# A nanobody against a bacterial nucleotidyl transferase domain

A tryptophan, set in a helix near a beta strand and several acidic side chains, is the most distinctive residue of the site considered here. The target is a bacterial polymerase nucleotidyl transferase domain-containing protein, and the binder is a nanobody with binding loops CDR1, CDR2 and CDR3. Every structure and every effect on binding described here is computed, not measured.

Target sequence: MAQIDPSVIKKASTALRVVSRLASVDGAYLFGSQVEGMSDPWSDIDLAVFVEDFEKWNLRDWVRASVEVQKEAGDDVEVHFFPATALRERDPAGFAAWILTHGVDMRVVANCALSS

Starting nanobody: QVQLVESGGGVVQTGDSLMLSCTVSGHTYRIYLMGWFRQTPRKQREFVAAISGISGMPIYGNSVKGRFTVSRDNAKNMVYLRMNSLKPEDTAVYFCAVSSRFNLLALLNGKLDYWGQGTQVTVSS

In silico complex, binder last:
């Protein structure tokens, strides 16, 4: 069982709030070294964020979201955007499905309200 | 130690298509970003395209969107750049680069961990 540092949860929650101001977020999951129990003080925080209409984002939208997250949550938070359809369709060959199975749901650990 | 080898460059005519390949060997545990950059002698290195090693989503620079396609073959550790409707302005040395971190600002500033030697693409009028 992986223990997740409260500071990691706080930073991920901040990042999620930032993205939620810019877009409709249907789900968010922690994954990577912080969930696998292999983290150290230098480890990045990997957050998967499932966004409605993500396929309509241009480069400016991507950069804006990334910069705003780094400003508020820190440059050690890496946000990986997925289309919200990946949350519902769960292609078993896709890495999104792996994250949904093995990742940690932000609603469970951070008590975050998300779009349905 | 990661090594990158580009191939597929050459001399083509305006309107032609060309596909570049990048073979990644000696790979690390995870490669989060794989990208293509280009440089002419008088300009700074320009971001062309990248693909997320996590989501598989492509990212394109404004000057190439709609004409270029980036893709990846996970089984072969290869990344590709298909270039359609080539213009003289696309003439450059094209570099493959990868990073073990997913950082979009670093990507756009060309601060990736490992770089290939580059392959020349020349588009004649």
């Amino acid at each position: 069982m992986a223990q997740i540092d409260p500071s990691v949860i706080k930073k991920a929650s901040t990042a999620l709030r930032v993205v939620s101001r810019l877009a409709s977020v249907d789900g968010a999951y922690l994954f990577g070294s912080q969930v696998e129990g292999m983290s150290d003080p230098w480890s990045d925080i990997d957050l998967a964020v499932f966004v409605e209409d993500f396929e309509k984002w241009n480069l400016r939208d991507w950069v804006r979201a990334s910069v705003e997250v780094q400003k508020e949550a820190g440059d050690d938070v890496e946000v990986h955007f997925f289309p919200a359809t990946a949350l519902r369709e769960r292609d078993p060959a896709g890495f999104a499905a792996w994250i949904l199975t093995h990742g940690v749901d932000m609603r469970v650990v951070a008590n975050c309200a998300l779009s349905s | 130690q990661v090594q990158l080898v580009e191939s597929g460059g050459g001399v083509v005519q305006t309107g032609d298509s060309l596909m570049l390949s990048c073979t990644v060997s000696g790979h690390t545990y995870r490669i989060y970003l794989m990208g293509w950059f280009r440089q002419t002698p008088r300009k700074q290195r320009e971001f062309v395209a990248a693909i997320s090693g996590i989501s598989g989503m492509p990212i394109y620079g404004n000057s190439v969107k709609g004409r270029f396609t980036v893709s990846r073959d996970n089984a072969k550790n290869m990344v590709y750049l298909r270039m359609n409707s080539l213009k003289p302005e696309d003439t450059a040395v094209y570099f493959c680069a990868v990073s073990s971190r997913f950082n979009l600002l670093a990507l756009l500033n060309g601060k990736l961990d490992y770089w290939g030697q580059g392959t020349q693409v020349t588009v004649s009028s």

Residues are numbered sequentially along each chain, without an antibody numbering scheme. Each trial edits the current lead, the best design so far, and is compared with it. The first lead is the starting nanobody, which has no reliably predicted position on the target.

## CDR3 and the target helix

Trial 1 makes the change L108A in CDR3, and the predicted hold on the target is looser. Neither form docks reliably, so contacts cannot explain the cost of shortening this leucine. Leu108 stays.

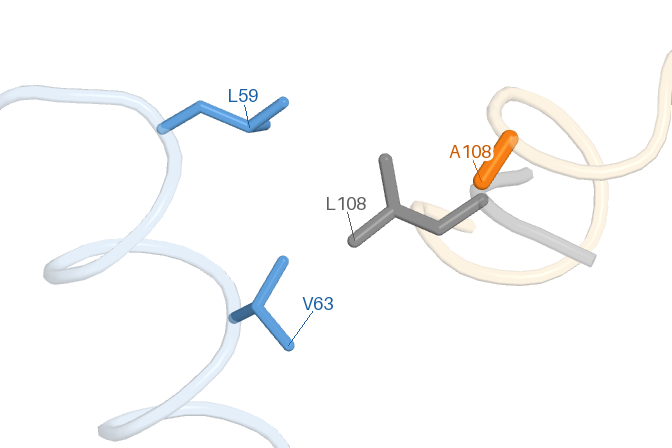
L108A near target Leu59 and Val63, with the old side chain gray, the new one orange and target residues blue. These views use one predicted model apiece and draw its polar contacts as dashes; the text counts only contacts that most of the models share.

In trial 2, the effect of L104I, also in CDR3, on predicted binding is strongly positive. The nanobody now takes up a well-defined position, with Ile104 against target Trp62. Isoleucine is as hydrophobic as leucine but branches closer to the backbone, a shape that may suit the indole ring or steady the loop. This design becomes the current lead.

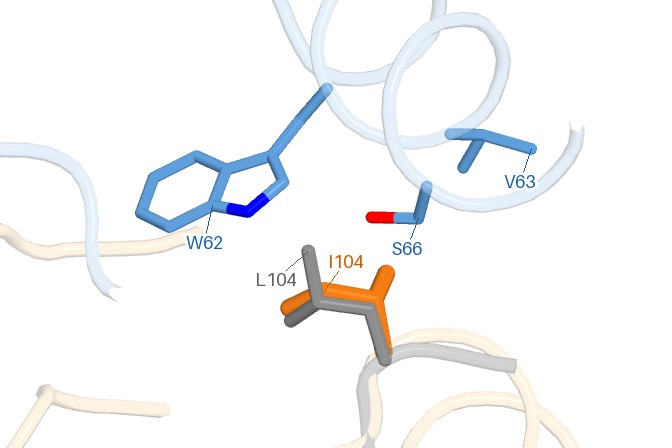
L104I with target Trp62, Val63 and Ser66.

## The strands and their surroundings

In trial 3, the Y32I form, edited in CDR1, is predicted to grip about as tightly as the current lead. Binder Tyr32 hydrogen-bonds to target Asp46 and rests against Asp46 and His80, whereas isoleucine only grazes His80. Binder Ile104 gains contact with target Ser66 while binder Phe102 loses its packing on target Glu78, so gains and losses may roughly cancel. Tyr32 is retained.

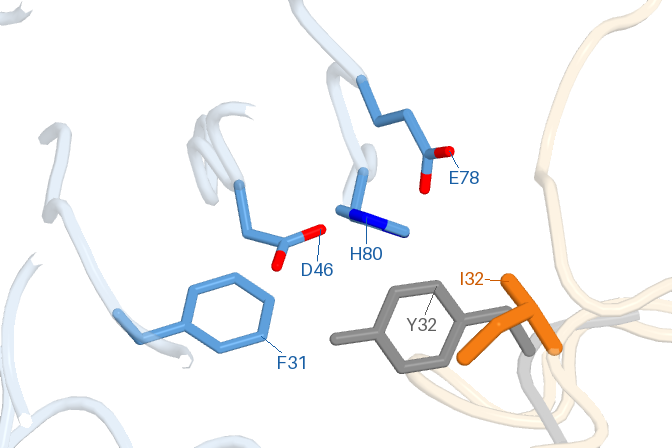
Y32I with target Phe31, Asp46, Glu78 and His80.

Trial 4 introduces F102V in CDR3, and the modelled hold is much looser. Binder Phe102 lies against target Trp62, Glu78, Val79 and His80 and makes a backbone hydrogen bond to Glu78, linking helix and strand. With valine, no dependable complex emerges, probably because the smaller side chain cannot span that surface. Phe102 stays.

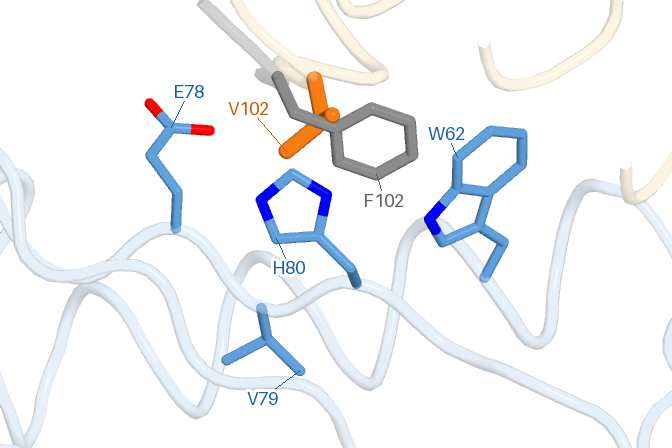
F102V with target Trp62, Glu78, Val79 and His80.

Trial 5 combines R30S+S55M+I104M, one edit in each loop, with a strongly negative effect on predicted binding. In the current lead, Arg30 has no persistent contact, Ser55 hydrogen-bonds to the backbone of target Phe81 and touches Phe82, and Ile104 meets target Trp62. The variant has no settled placement. Losing the serine hydroxyl or the branched isoleucine could be responsible, but the edits cannot be separated, and none is kept.

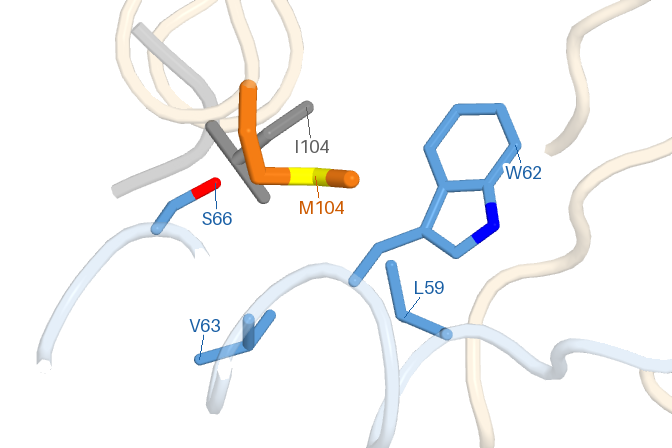
I104M with target Leu59, Trp62, Val63 and Ser66.

The Y32F form of trial 6 is predicted to grip far less tightly. Removing the hydroxyl that bonds to target Asp46 leaves the nanobody without a reliable position. Isoleucine also lacks that group and is tolerated, so the lost bond cannot be the whole explanation. A large ring with no polar tip may sit especially poorly beside carboxylates. The lead is unchanged.

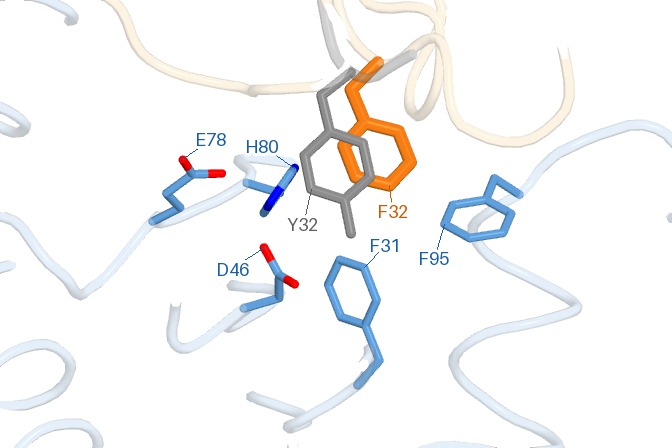
Y32F with target Phe31, Asp46, Glu78, His80 and Phe95.

Trial 7 applies Y32R+F102R+L108F, and the computed hold is much looser. The edits replace binder Tyr32 at target Asp46, Phe102 between helix and strand, and Leu108 against target Leu59. No convincing complex remains, and all are discarded. Since replacing Phe102 alone can be this damaging, the trial says little about arginine at position 32.

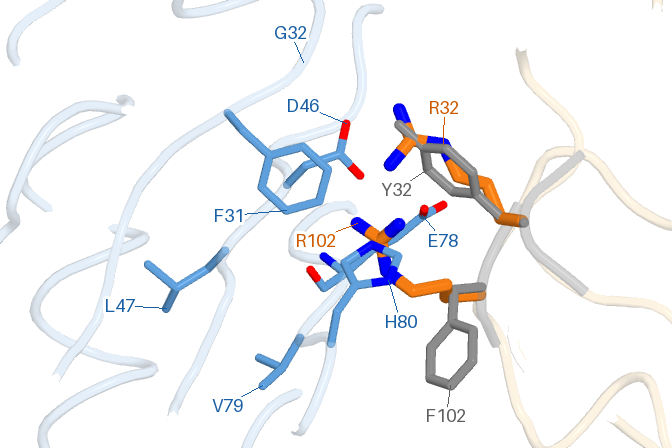
F102R and Y32R, laid onto the earlier design's pose, with target Asp46, Glu78, Val79 and His80.

In trial 8, the effect of Y32K on predicted binding is strongly positive. Where tyrosine offers a hydrogen bond to target Asp46 and packing on Asp46 and His80, lysine forms salt bridges with Asp44, Asp46 and Glu78. Its flexible chain appears to deliver a positive charge into the middle of this acidic cluster. Binder Ile104 also reaches target Ser66, although binder Ile54 leaves target Phe82. Lys32 joins Ile104 in the new lead.

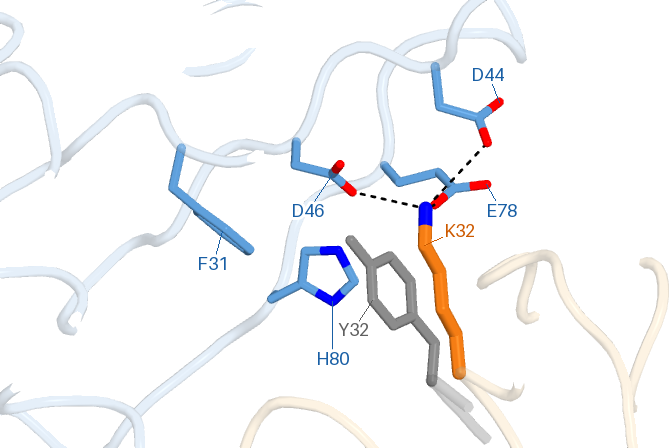
Y32K with target Asp44, Asp46, Glu78 and His80.

## Along the helix and the acidic cluster

In trial 9, the I59L form, edited in CDR2, is predicted to grip about as tightly. Binder Ile59 lies against target Trp62, and leucine keeps that contact while also touching the target's own Leu59. Either hydrophobic shape seems to serve here, and Ile59 stays.

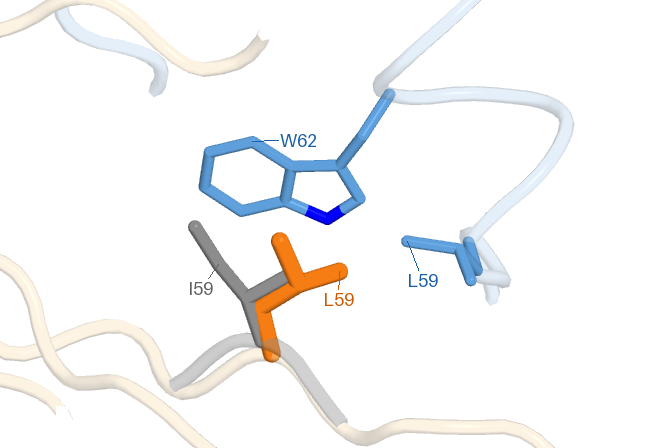
Binder edit I59L with target Leu59 and Trp62.

Trial 10 makes the CDR3 change R101K, and the modelled hold is essentially unchanged. Both side chains form a salt bridge with target Asp44, and lysine also packs against it. The charge probably matters more than the group that carries it. The lead keeps Arg101.

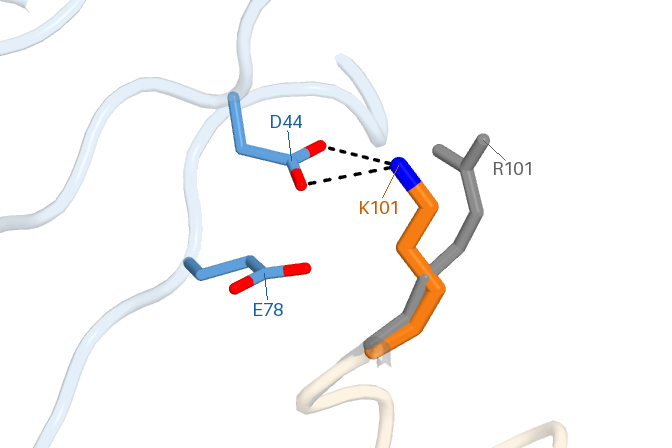
R101K with target Asp44 and Glu78.

In trial 11, the effect of N103V in CDR3 on predicted binding is strongly negative. Binder Asn103 only brushes target Gln70, and valine has no lasting contact, but the interface shifts elsewhere. Binder Lys32 loses target Asp46, Ile54 loses Phe95, and Ser55 loses its bond to the Phe81 backbone. New packing by binder Phe47, Met57 and Ile59 on target Leu59, Phe82 and Asn58, respectively, does not compensate. Asn103 may help shape the loop, and it stays.

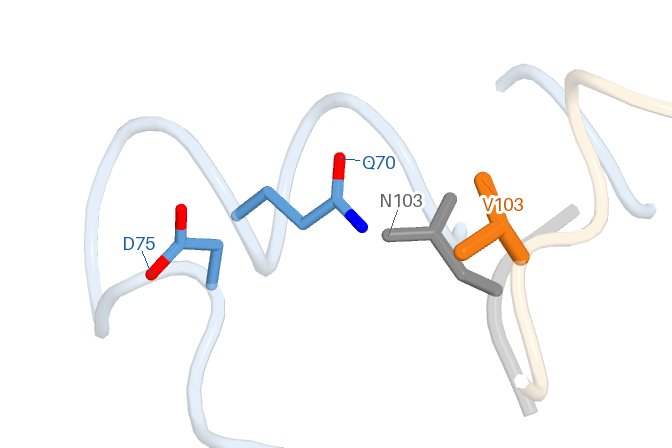
N103V with target Gln70 and Asp75.

The L108E form of trial 12 is predicted to grip less tightly. Glutamate trades leucine's contact with target Leu59 for a salt bridge to Arg60 and packing on Val63, and other binder residues gain contacts along that helix. However, the Lys32, Ile54 and Ser55 contacts lost in trial 11 disappear again. The new ion pair seems to come at the expense of the fit elsewhere, and Leu108 remains.

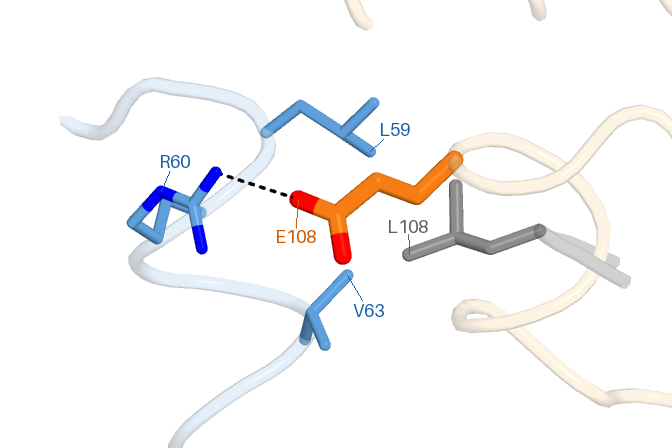
L108E with target Leu59, Arg60 and Val63.

Trial 13 introduces K32H, and the computed hold is looser. Lysine's salt bridges give way to a hydrogen bond with target Glu78. Binder Arg101 gains a bond to the backbone of target Asp75, but binder Phe102 loses its packing on Glu78 and Val79. Shorter and usually uncharged, histidine probably complements the acidic cluster less well. Lys32 stays.

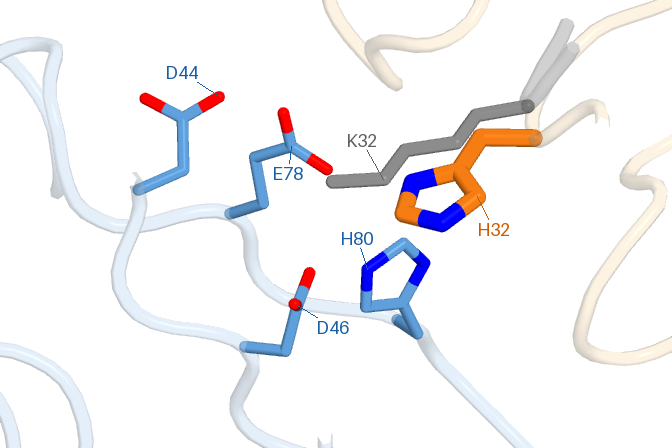
K32H with target Asp44, Asp46, Glu78 and His80.

In trial 14, the effect of L108P on predicted binding is roughly neutral. Proline keeps the contact with target Leu59 and adds Val63, while binder Phe47 and Ile59 reach target Leu59 and binder Met57 reaches target Phe82. Binder Lys32, meanwhile, loses its salt bridges. The extra hydrophobic packing may offset that loss, and the lead is unchanged.

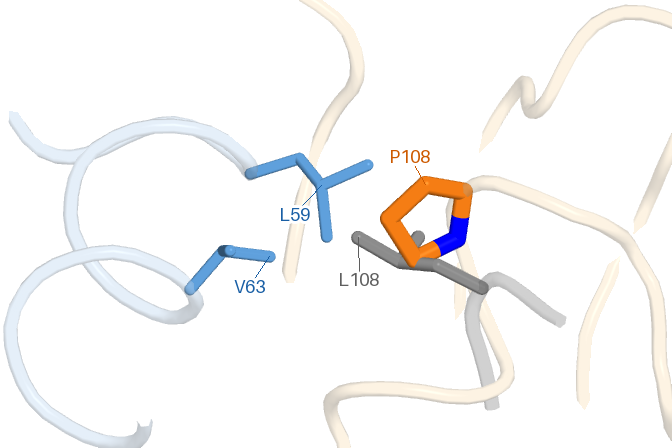
L108P with target Leu59 and Val63.

## CDR2 and the aromatic surface

The P58Y form of trial 15 is predicted to grip far less tightly. Binder Pro58 in CDR2 makes only glancing contact with target Trp62, yet with tyrosine the nanobody no longer docks reliably. So light a contact hardly explains the result. Proline may instead fix the local backbone, and it is retained.

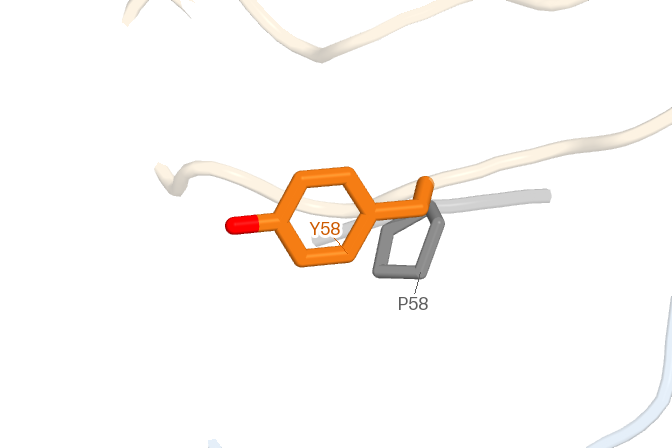
P58Y, with no target residue close enough to be drawn.

Trial 16 makes the CDR2 change S52N, and the modelled hold is much looser. Binder Ser52 has no persistent contact with the target, and the asparagine variant has no dependable placement. Contacts offer no explanation, though a larger side chain might distort the loop. Ser52 stays.

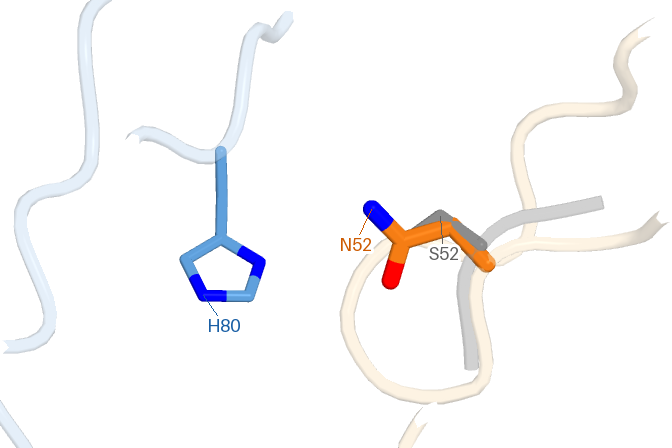
S52N near target His80.

Trial 17 combines Y29F+M57A+N109G, in CDR1, CDR2 and CDR3 respectively, and the effect on predicted binding is positive. Binder positions 29 and 109 make no steady contact before or after. Binder Met57 rests on target Phe54 and Pro83, whereas alanine rests on Phe54 and Trp62. Binder Arg101 also gains packing on target Asp44, and Leu105 on Ser66. A smaller residue at 57 may let the loop settle closer, but no edit can be credited alone. All three enter the current lead.

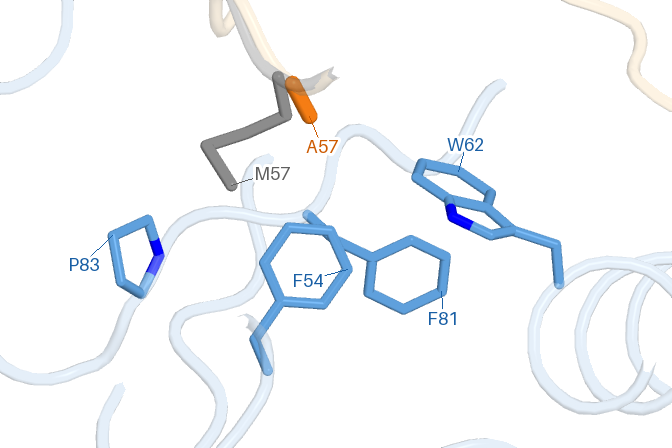
M57A with target Phe54, Trp62, Phe81 and Pro83.

In trial 18, the A57P+F102Y+L108T form is predicted to grip far less tightly. The edits alter binder Ala57 at target Phe54 and Trp62, Phe102 between helix and strand, and Leu108 at target Leu59. No reliable complex is found. A constrained backbone or new hydroxyls at largely nonpolar contacts could each contribute, and none of the edits is kept.

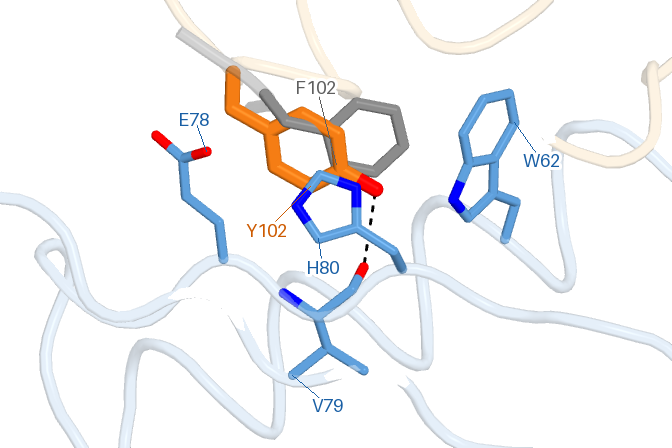
F102Y with target Trp62, Glu78, Val79 and His80.

## What the target wants from a binder

The best design is the lead from trial 17, carrying Y29F+Y32K+M57A+L104I+N109G. Its interface is confidently modelled, and its predicted binding is far better than that of the start.

Final nanobody: QVQLVESGGGVVQTGDSLMLSCTVSGHTFRIKLMGWFRQTPRKQREFVAAISGISGAPIYGNSVKGRFTVSRDNAKNMVYLRMNSLKPEDTAVYFCAVSSRFNILALLGGKLDYWGQGTQVTVSS

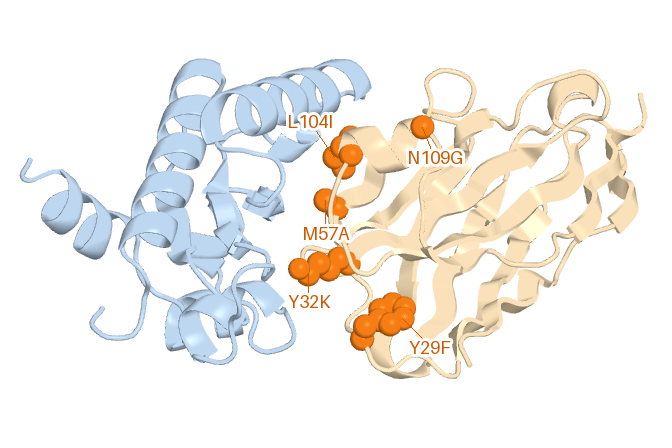
The whole final complex, with the target pale blue, the binder pale orange and side chains that differ from the start as orange spheres.

The predictions favor hydrophobic side chains around target Trp62. Binder Phe102 spans the surface from this ring to the Glu78 to His80 strand, joined at the tryptophan by Ile104, Ala57 and Ile59. Isoleucine is clearly preferred to leucine at 104, while either serves at 59. Along the helix, binder Leu105 covers target Ser66 and Val67, and Leu108 meets target Leu59.

At target Asp44, Asp46 and Glu78, they favor positive charge: lysine at binder position 32, supported by arginine or lysine at 101. Nearby, binder Ile54 packs on target Phe31, His80 and Phe95, binder Arg30 also touches Phe95, and the small, polar Ser55 bonds to the target's Phe81 backbone.

The predictions argue against valine at binder position 102, phenylalanine or histidine at 32, and alanine or glutamate at 108. They also favor preserving Ser52, Pro58 and Asn103, which make little or no contact with the target, yet suffer badly from the replacements tried.